# An antibody Fv against a RelE/StbE toxin, change by change

The starting design is an antibody Fv modelled against the strands and an acidic loop of a RelE/StbE family addiction module toxin from Leptospiraceae.

Target: MFQIAETETFEEEIKALRLQQRFDKARKTIYSMLKENPYYGKKLKGNYAGLYRYRLGDYRLIYSIDEEEQIVFMLHVVQRKDAY

Starting heavy chain (HC) and light chain (LC): VH: QVQLVESGGGLVKPGGSLRLSCAASGFTFSDARMNWVRQAPGKGLEWVGRIRNKDDGYTTDHAAPVKGRFAISRDDSENTLYLQMNSLKTEDTAVYYCTTSVYLSDNGVSVFKNVWGQGTMVTVSS VL: DIQMTQSPSSLSASVGDRVTITCRAGQSIGNLLNWYQQKPGKAPKLLIYAFGMRASGVPSRFSGSGSGTDFTLTISSLQREDFATYYCQQKKSGYSFGGGTKVEIK

The two are predicted to dock like this:
Amino acid sequence: MFQIAETETFEEEIKALRLQQRFDKARKTIYSMLKENPYYGKKLKGNYAGLYRYRLGDYRLIYSIDEEEQIVFMLHVVQRKDAY
Amino acid sequence: QVQLVESGGGLVKPGGSLRLSCAASGFTFSDARMNWVRQAPGKGLEWVGRIRNKDDGYTTDHAAPVKGRFAISRDDSENTLYLQMNSLKTEDTAVYYCTTSVYLSDNGVSVFKNVWGQGTMVTVSS
Amino acid sequence: DIQMTQSPSSLSASVGDRVTITCRAGQSIGNLLNWYQQKPGKAPKLLIYAFGMRASGVPSRFSGSGSGTDFTLTISSLQREDFATYYCQQKKSGYSFGGGTKVEIK
């Protein structure tokens, strides 16, 4: 089972977008799903090639998968129109 | 205080054996995936191998130059990682480090840190 | 075993210079690349993980970029404490390191 690690950048972006309460409500469900299978997200191309995204309403959670360490790094939060 | 401390280095003749230890503290050792990395004097870093945790069945992988000669094991009750080195060669002379990524869990979210010991010197010489 | 080719092997620079170091993987590693700094007699210190994420406490002058097979570490304004050897490491399979780049004072 994978572990989830939030990066400082991810935490700062959650705060800057004022998503703390909304994300806190959704976090348990999203992280439970990613811990079971982090490949539920869509694999990205272009500037984020090799990363994954998971939808949160009008936002996208950008993350990386380290298969050998069994960890998911939460990297960025972007608005849908900025995520492509 | 996350800490790794290697020990057991020393002088050994070619063909000999040596066992290194890495004592861990300040994190949940049983969850950690542990690595050995070595550095020959004046040379670069070389990954030696790793051992996975209990949930992954304690499986190991080794770099080709040491495969079949080195064995990695761990004792989760003693928070200790081991490297058994057999059939030692002069090219195994190096400082040996243990290293890991530490995940300090808080409400199902892990805080990430990368930790290295200060190393232990192994000299293989006739 | 994924071969990592790091260049240059050494460089000389002055305080305030922009320094770039490159690392090429023999096959795609996605974003699974770390950068380390090592000073003589010390253990390596993680600078960058997941190709572009700074480790805790690492100054913002350090940045990573790239993807797939080609990666770059940039130091935007070199400081006295940055003279060290730098290593890339792939984290996809077998965790091999690049050969290192020694950054020396000019």

Numbering is sequential along each chain. All structures and binding outcomes come from a computer model, not from measurement.

HC R50 and R52 form salt bridges with target E68, while LC K91 pairs with target E69. On the strands, HC Y103 rests against target I71, and HC F112 and LC Y49 meet target F73. HC S110 makes a backbone-to-backbone hydrogen bond with target I4. This design is the first running best.

## Trial 1

The change is N to E at LC position 31, where the asparagine lies against target L51. Predicted binding is weaker, and the change is dropped. The model cannot place the variant reliably, but a carboxylate may be costly beside a hydrophobic side chain.

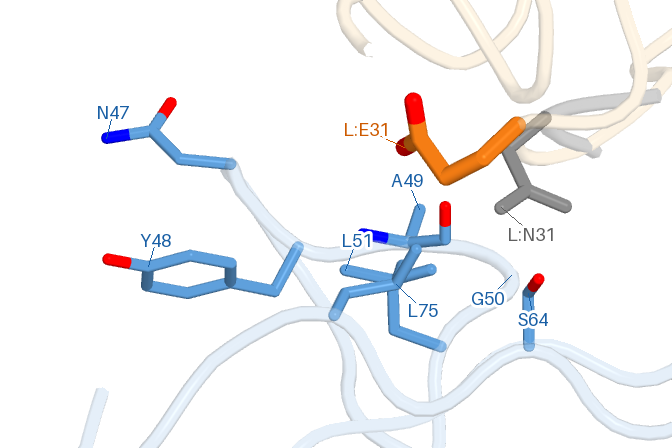
LC N to E at position 31 near target L51 and S64, with the old side chain gray, the new one orange and target residues blue. The close-ups each come from a single predicted structure, whose polar contacts are dashed; a bond that most other predictions lack is treated as absent in the text.

## Trial 2

Three changes come together: R to Y at HC position 50, Y to K at HC position 103, and Y to L at LC position 49. The arginine pairs with target E68, the HC tyrosine touches target I71, and the LC tyrosine meets target T7 and F73.

The set is computed to be strongly unfavorable and is discarded. No dependable structure emerges. Removing a salt bridge and two contacting rings could explain the drop, though their shares are unknown.

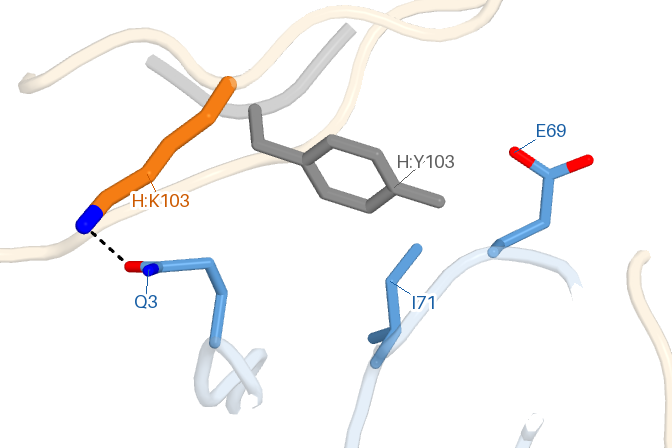
HC Y to K at position 103, with target Q3, E69 and I71.

## Trial 3

The change is Y to D at LC position 95, whose ring lies along target E68 and E69 and hydrogen bonds to the latter. Predicted binding is essentially unchanged, so the running best stays.

The aspartate makes no lasting contact, and LC S56 loses its hydrogen bond to target E8. The contacts do not explain why these losses are tolerated.

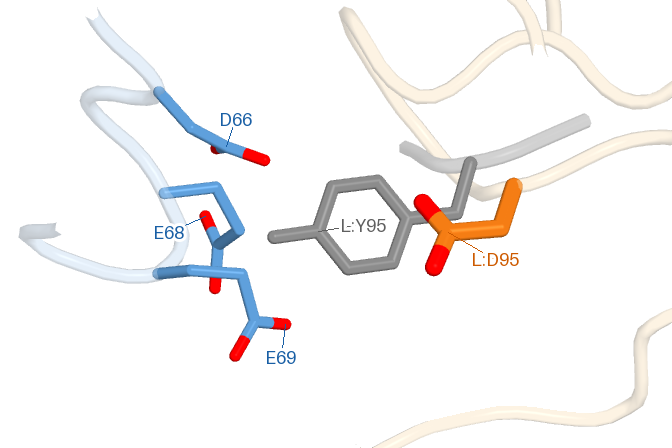
LC Y to D at position 95, with target D66, E68 and E69.

## Trial 4

The change is F to N at HC position 112, in CDR-H3, where the ring presses against target F73. This is predicted to destabilize the complex, and phenylalanine stays. The new contacts are uncertain, but a small polar amide probably covers an aromatic surface poorly.

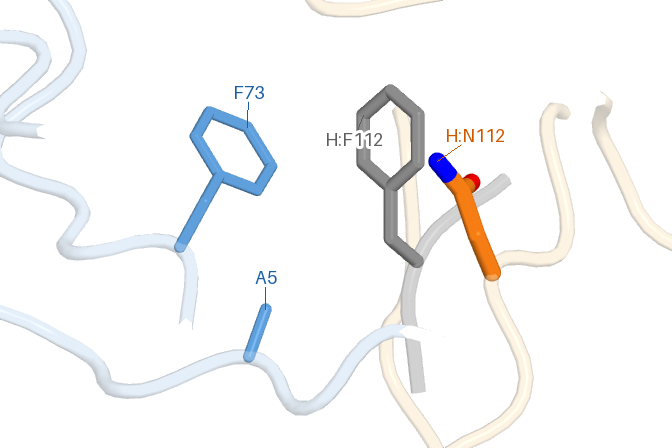
HC F to N at position 112, with target A5 and F73.

## Trial 5

The HC takes R to T at position 52, S to T at position 105, and F to D at position 112. The arginine pairs with target E68, the serine has no regular partner, and the phenylalanine touches target F73.

The variant is less likely to bind, by the model, and is set aside. Its placement is unresolved. Losing a charge pair and putting an acid beside a hydrophobic ring are both plausible costs.

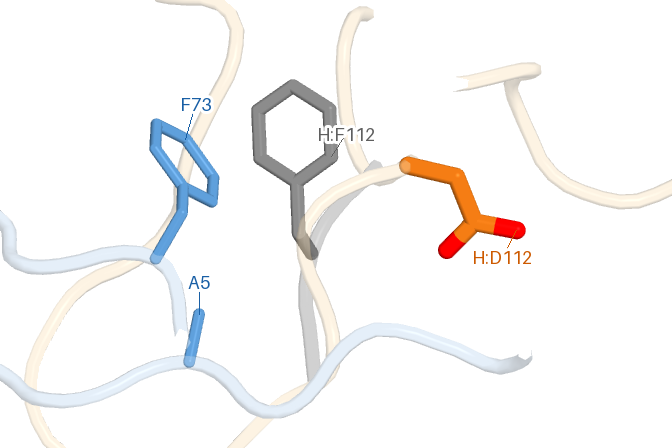
HC F to D at position 112, laid onto the earlier design's pose, with target A5 and F73.

## Trial 6

The change is F to L at HC position 112, again replacing the ring against target F73. It is predicted to diminish binding and is not kept. Although no trustworthy pose results, the outcome suggests that hydrophobicity alone is insufficient: a broad, flat ring may fit better than a branched chain.

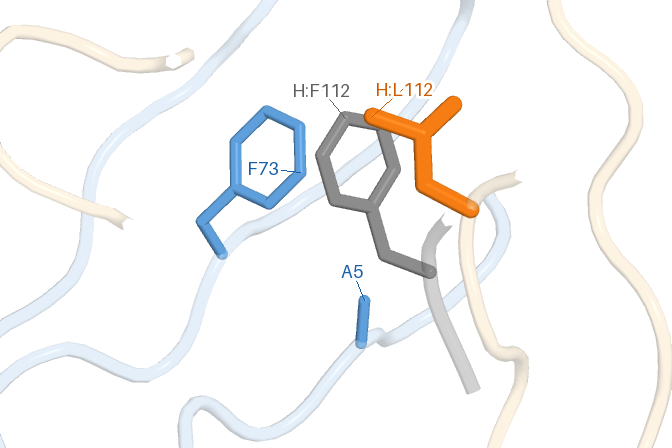
HC F to L at position 112, with target A5 and F73.

## Trial 7

This trial combines R to A at HC position 33, G to F at HC position 108, and Y to L at LC position 95. The arginine touches target Q70 and hydrogen bonds to the backbone of target E69. The glycine backbone bonds to target K35, and the tyrosine contacts target E68 and E69.

Predicted binding is weaker, leaving the running best in place. The geometry is unclear, but lost hydrogen bonds or crowding at the former glycine could contribute.

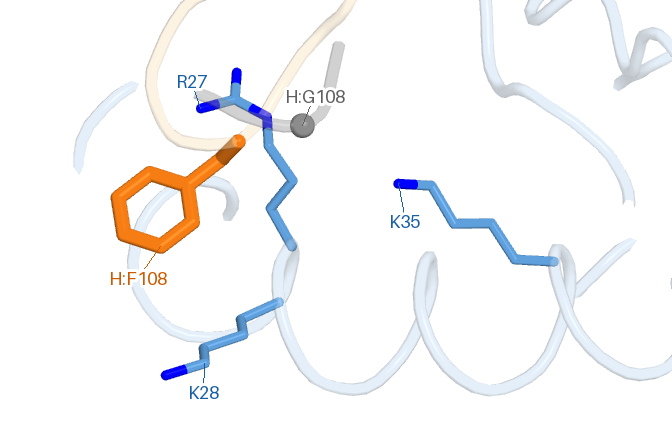
HC G to F at position 108, with target R27, K28 and K35.

## Trial 8

The change is V to D at HC position 109, where valine nestles against target E6 and Y31. It is computed to be unfavorable, and valine remains. The model settles on no clear arrangement. Aspartate likely gives up nonpolar contact while repelling target E6.

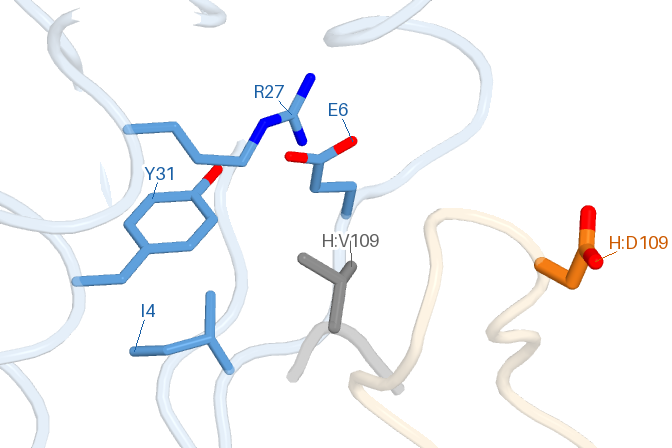
HC V to D at position 109, laid onto the earlier design's pose, with target E6, R27 and Y31.

## Trial 9

The changes are R to H at HC position 52, Y to F at LC position 49, and K to N at LC position 91. The arginine and lysine pair with target E68 and E69 respectively, and the tyrosine meets target T7 and F73.

Together they are predicted to destabilize the complex and are dropped. With no reliable pose, reduced positive charge around the acidic loop is only a likely explanation, and the missing hydroxyl may also matter.

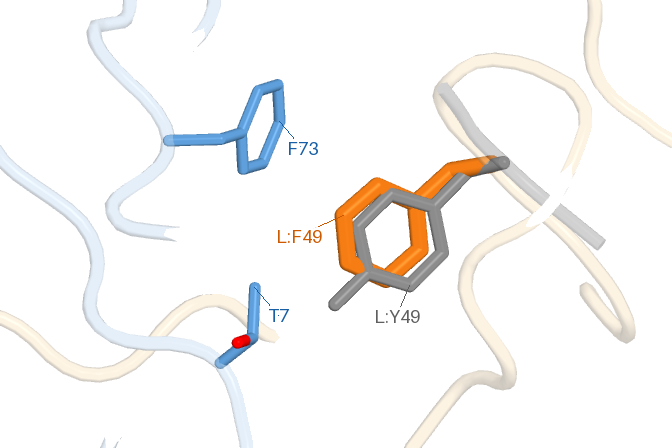
LC Y to F at position 49, with target T7 and F73.

## Trial 10

The change is G to R at LC position 30, a CDR-L1 site with no consistent target contact. It is predicted to boost binding, and the variant becomes the running best.

The arginine reaches target G50. Elsewhere, HC Y103 gains contact with target F73, HC S110 with target A5, and LC F51 with target L51. The long side chain seems to extend the interface and help other loops settle.

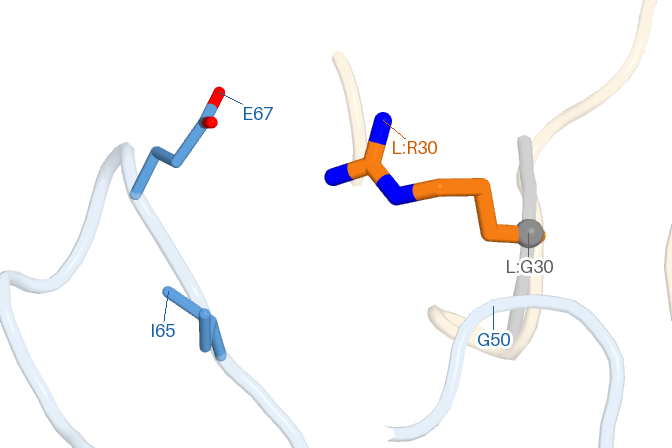
LC G to R at position 30, with target G50, I65 and E67.

## Trial 11

The change is R to A at LC position 30, shortening the side chain that touches target G50. Predicted binding is much weaker, so arginine is retained. The variant cannot be positioned with confidence. Since glycine and alanine both trail arginine, reach, positive charge or both probably matter here.

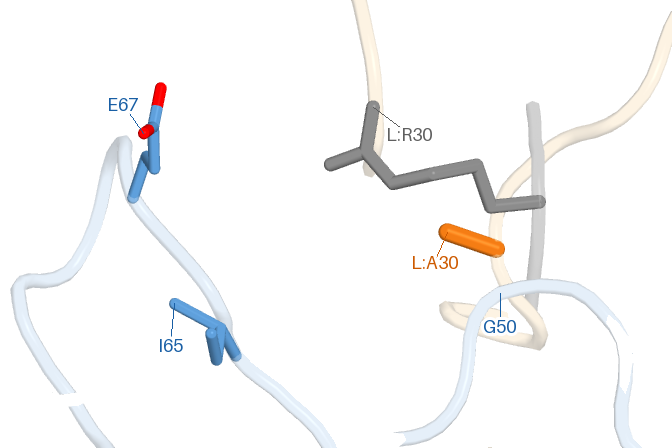
LC R to A at position 30, with target G50, I65 and E67.

## Trial 12

This trial makes Y to G at HC position 58, L to N at LC position 32, and K to T at LC position 91. The tyrosine has no steady partner on the target, the leucine rests on target D66, and the lysine now only grazes target D66 and E69.

The variant is far less likely to bind, by the model, and is discarded. Its contacts are unresolved. Lost leucine packing, lost charge or a looser CDR-H2 could each contribute.

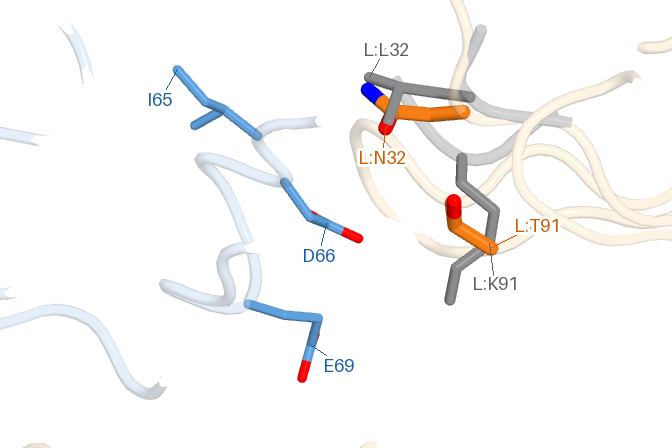
LC L to N at position 32 and K to T at position 91, with target I65, D66 and E69.

## Trial 13

The LC takes M to S at position 53, K to T at position 91, and G to L at position 94. The methionine spans target T7, T9 and L75, the lysine brushes target D66 and E69, and the glycine makes no lasting contact. The set is computed to be unfavorable and is not kept.

Serine touches only target T7, threonine skims target D66 and E68, and leucine finds no partner. HC Y103 loses target F73, and HC S110 loses its backbone bond to target I4. The cost cannot be assigned to one change.

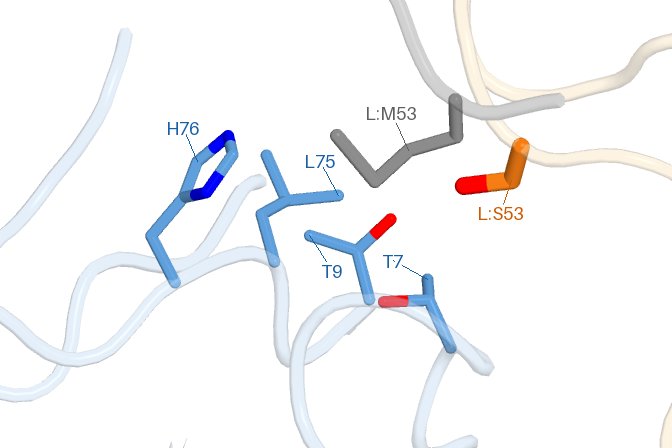
LC M to S at position 53, with target T7, T9 and L75.

## Trial 14

The changes are Y to L at HC position 103, F to Y at HC position 112, and R to L at LC position 54. The tyrosine touches target I71 and F73, the phenylalanine touches target F73, and the arginine has no regular contact. The set is predicted to stabilize the complex, and all three join the running best.

HC L103 lies against target Q3 and A5, HC Y112 covers target I71 and F73, and LC L54 remains unengaged. LC N31 gains a hydrogen bond to target S64, while HC V109 loses target Y31 and HC S110 loses target I4 and A5. The two new HC residues may share the strand surface better, though neither is tested alone.

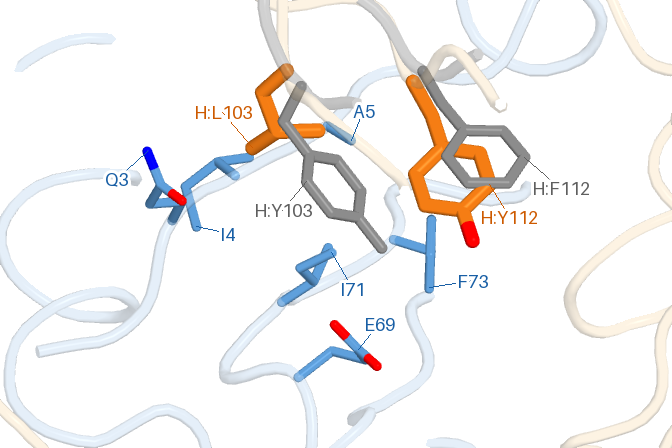
HC Y to L at position 103 and F to Y at position 112, with target Q3, A5, I71 and F73.

## Trial 15

The LC takes Y to I at position 49, A to W at position 50, and F to Y at position 51. The tyrosine meets target T7 and F73, the alanine target F73, and the phenylalanine target L51 and L75.

The combination is predicted to diminish binding sharply and is dropped. The model offers no firm pose. Tryptophan may overfill the space alanine occupies, although either neighboring change could add to the penalty.

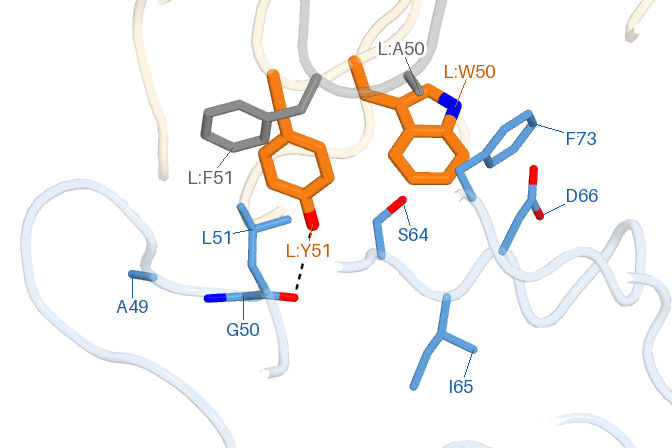
LC F to Y at position 51 and A to W at position 50, with target L51, S64 and F73.

## Trial 16

The LC takes F to A at position 51, M to S at position 53, and G to L at position 94. The phenylalanine touches target L51 and L75, the methionine target T7, T9 and L75, and the glycine nothing consistently. Predicted binding is stronger, making this the running best.

Serine keeps target T7, while alanine and leucine make no steady contact. LC R30 gains a hydrogen bond to the backbone of target I65, so a slimmer CDR-L2 may let CDR-L1 seat better. Two of these changes also appear in trial 13, but both the third change and the background differ, so none earns sole credit.

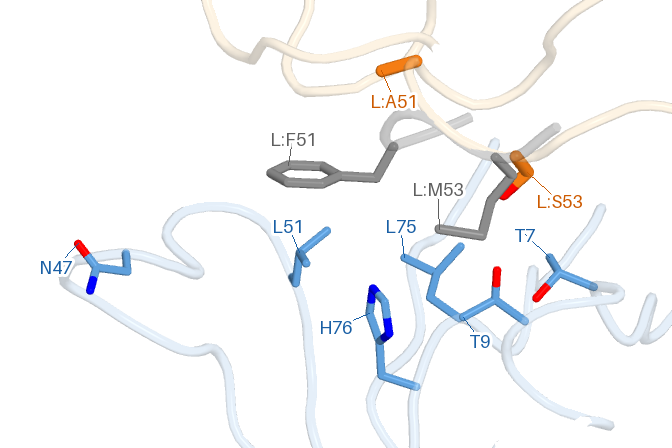
LC M to S at position 53 and F to A at position 51, with target T7, T9, L51 and L75.

## Trial 17

The changes are D to E at HC position 55, L to N at LC position 32, and K to T at LC position 91. The aspartate has no stable contact, the leucine lies on target D66, and the lysine again pairs with target E69. The set is computed to be strongly unfavorable, and the running best stands.

Glutamate stays unengaged, asparagine only grazes target I65, and threonine skims target D66 and E68. The pose shifts: HC L103 leaves target Q3 and A5, HC R33 trades target Q70 for Q3, HC S110 meets target A5, and HC Y112 gains a backbone bond to target E6. These gains apparently cannot replace the lost packing and salt bridge.

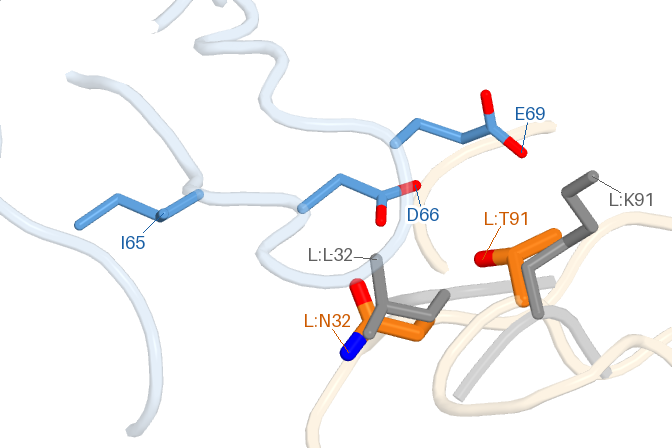
LC K to T at position 91 and L to N at position 32, with target I65, D66 and E69.

## What this target wants

The overall best is the design from trial 16, with predicted binding much stronger than at the start. It carries HC L103 and Y112, and LC R30, A51, S53, L54 and L94.

Final design: VH: QVQLVESGGGLVKPGGSLRLSCAASGFTFSDARMNWVRQAPGKGLEWVGRIRNKDDGYTTDHAAPVKGRFAISRDDSENTLYLQMNSLKTEDTAVYYCTTSVLLSDNGVSVYKNVWGQGTMVTVSS VL: DIQMTQSPSSLSASVGDRVTITCRAGQSIRNLLNWYQQKPGKAPKLLIYAAGSLASGVPSRFSGSGSGTDFTLTISSLQREDFATYYCQQKKSLYSFGGGTKVEIK

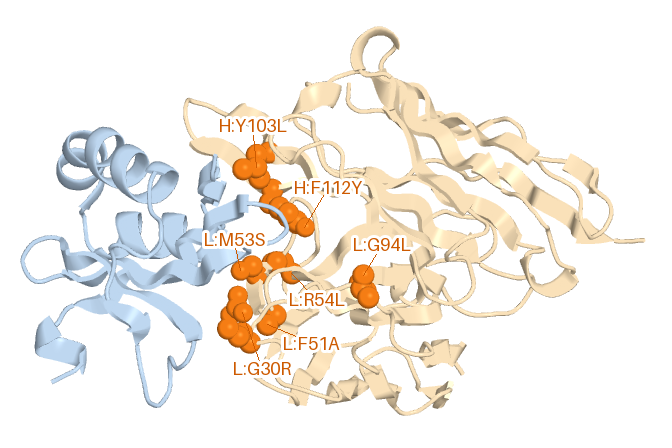
The final complex, with the target pale blue, the binder pale orange, and side chains that differ from the start as orange spheres.

The predictions favor positive side chains around the acidic loop: HC R50 and R52 at target E68, LC K91 at target E69, and HC R33 along their backbone. They also favor keeping LC L32 against target D66. These positions are only changed in combination, so their individual importance is inferred.

On the strands, the predictions favor an aromatic ring at HC position 112 over target I71 and F73, accompanied by HC L103, LC Y49 and the small LC A50. Single changes support nonpolar HC V109, long, basic LC R30 and neutral LC N31, the last two ending up hydrogen bonded to target I65 and S64.

By the model, the things to avoid are acids at LC position 31 or HC position 109, losing the ring at HC position 112, shortening LC R30, and combinations that strip the loop's basic partners or add bulk at LC position 50. More contact is not always favored, since the best design gives up packing at LC positions 51 and 53.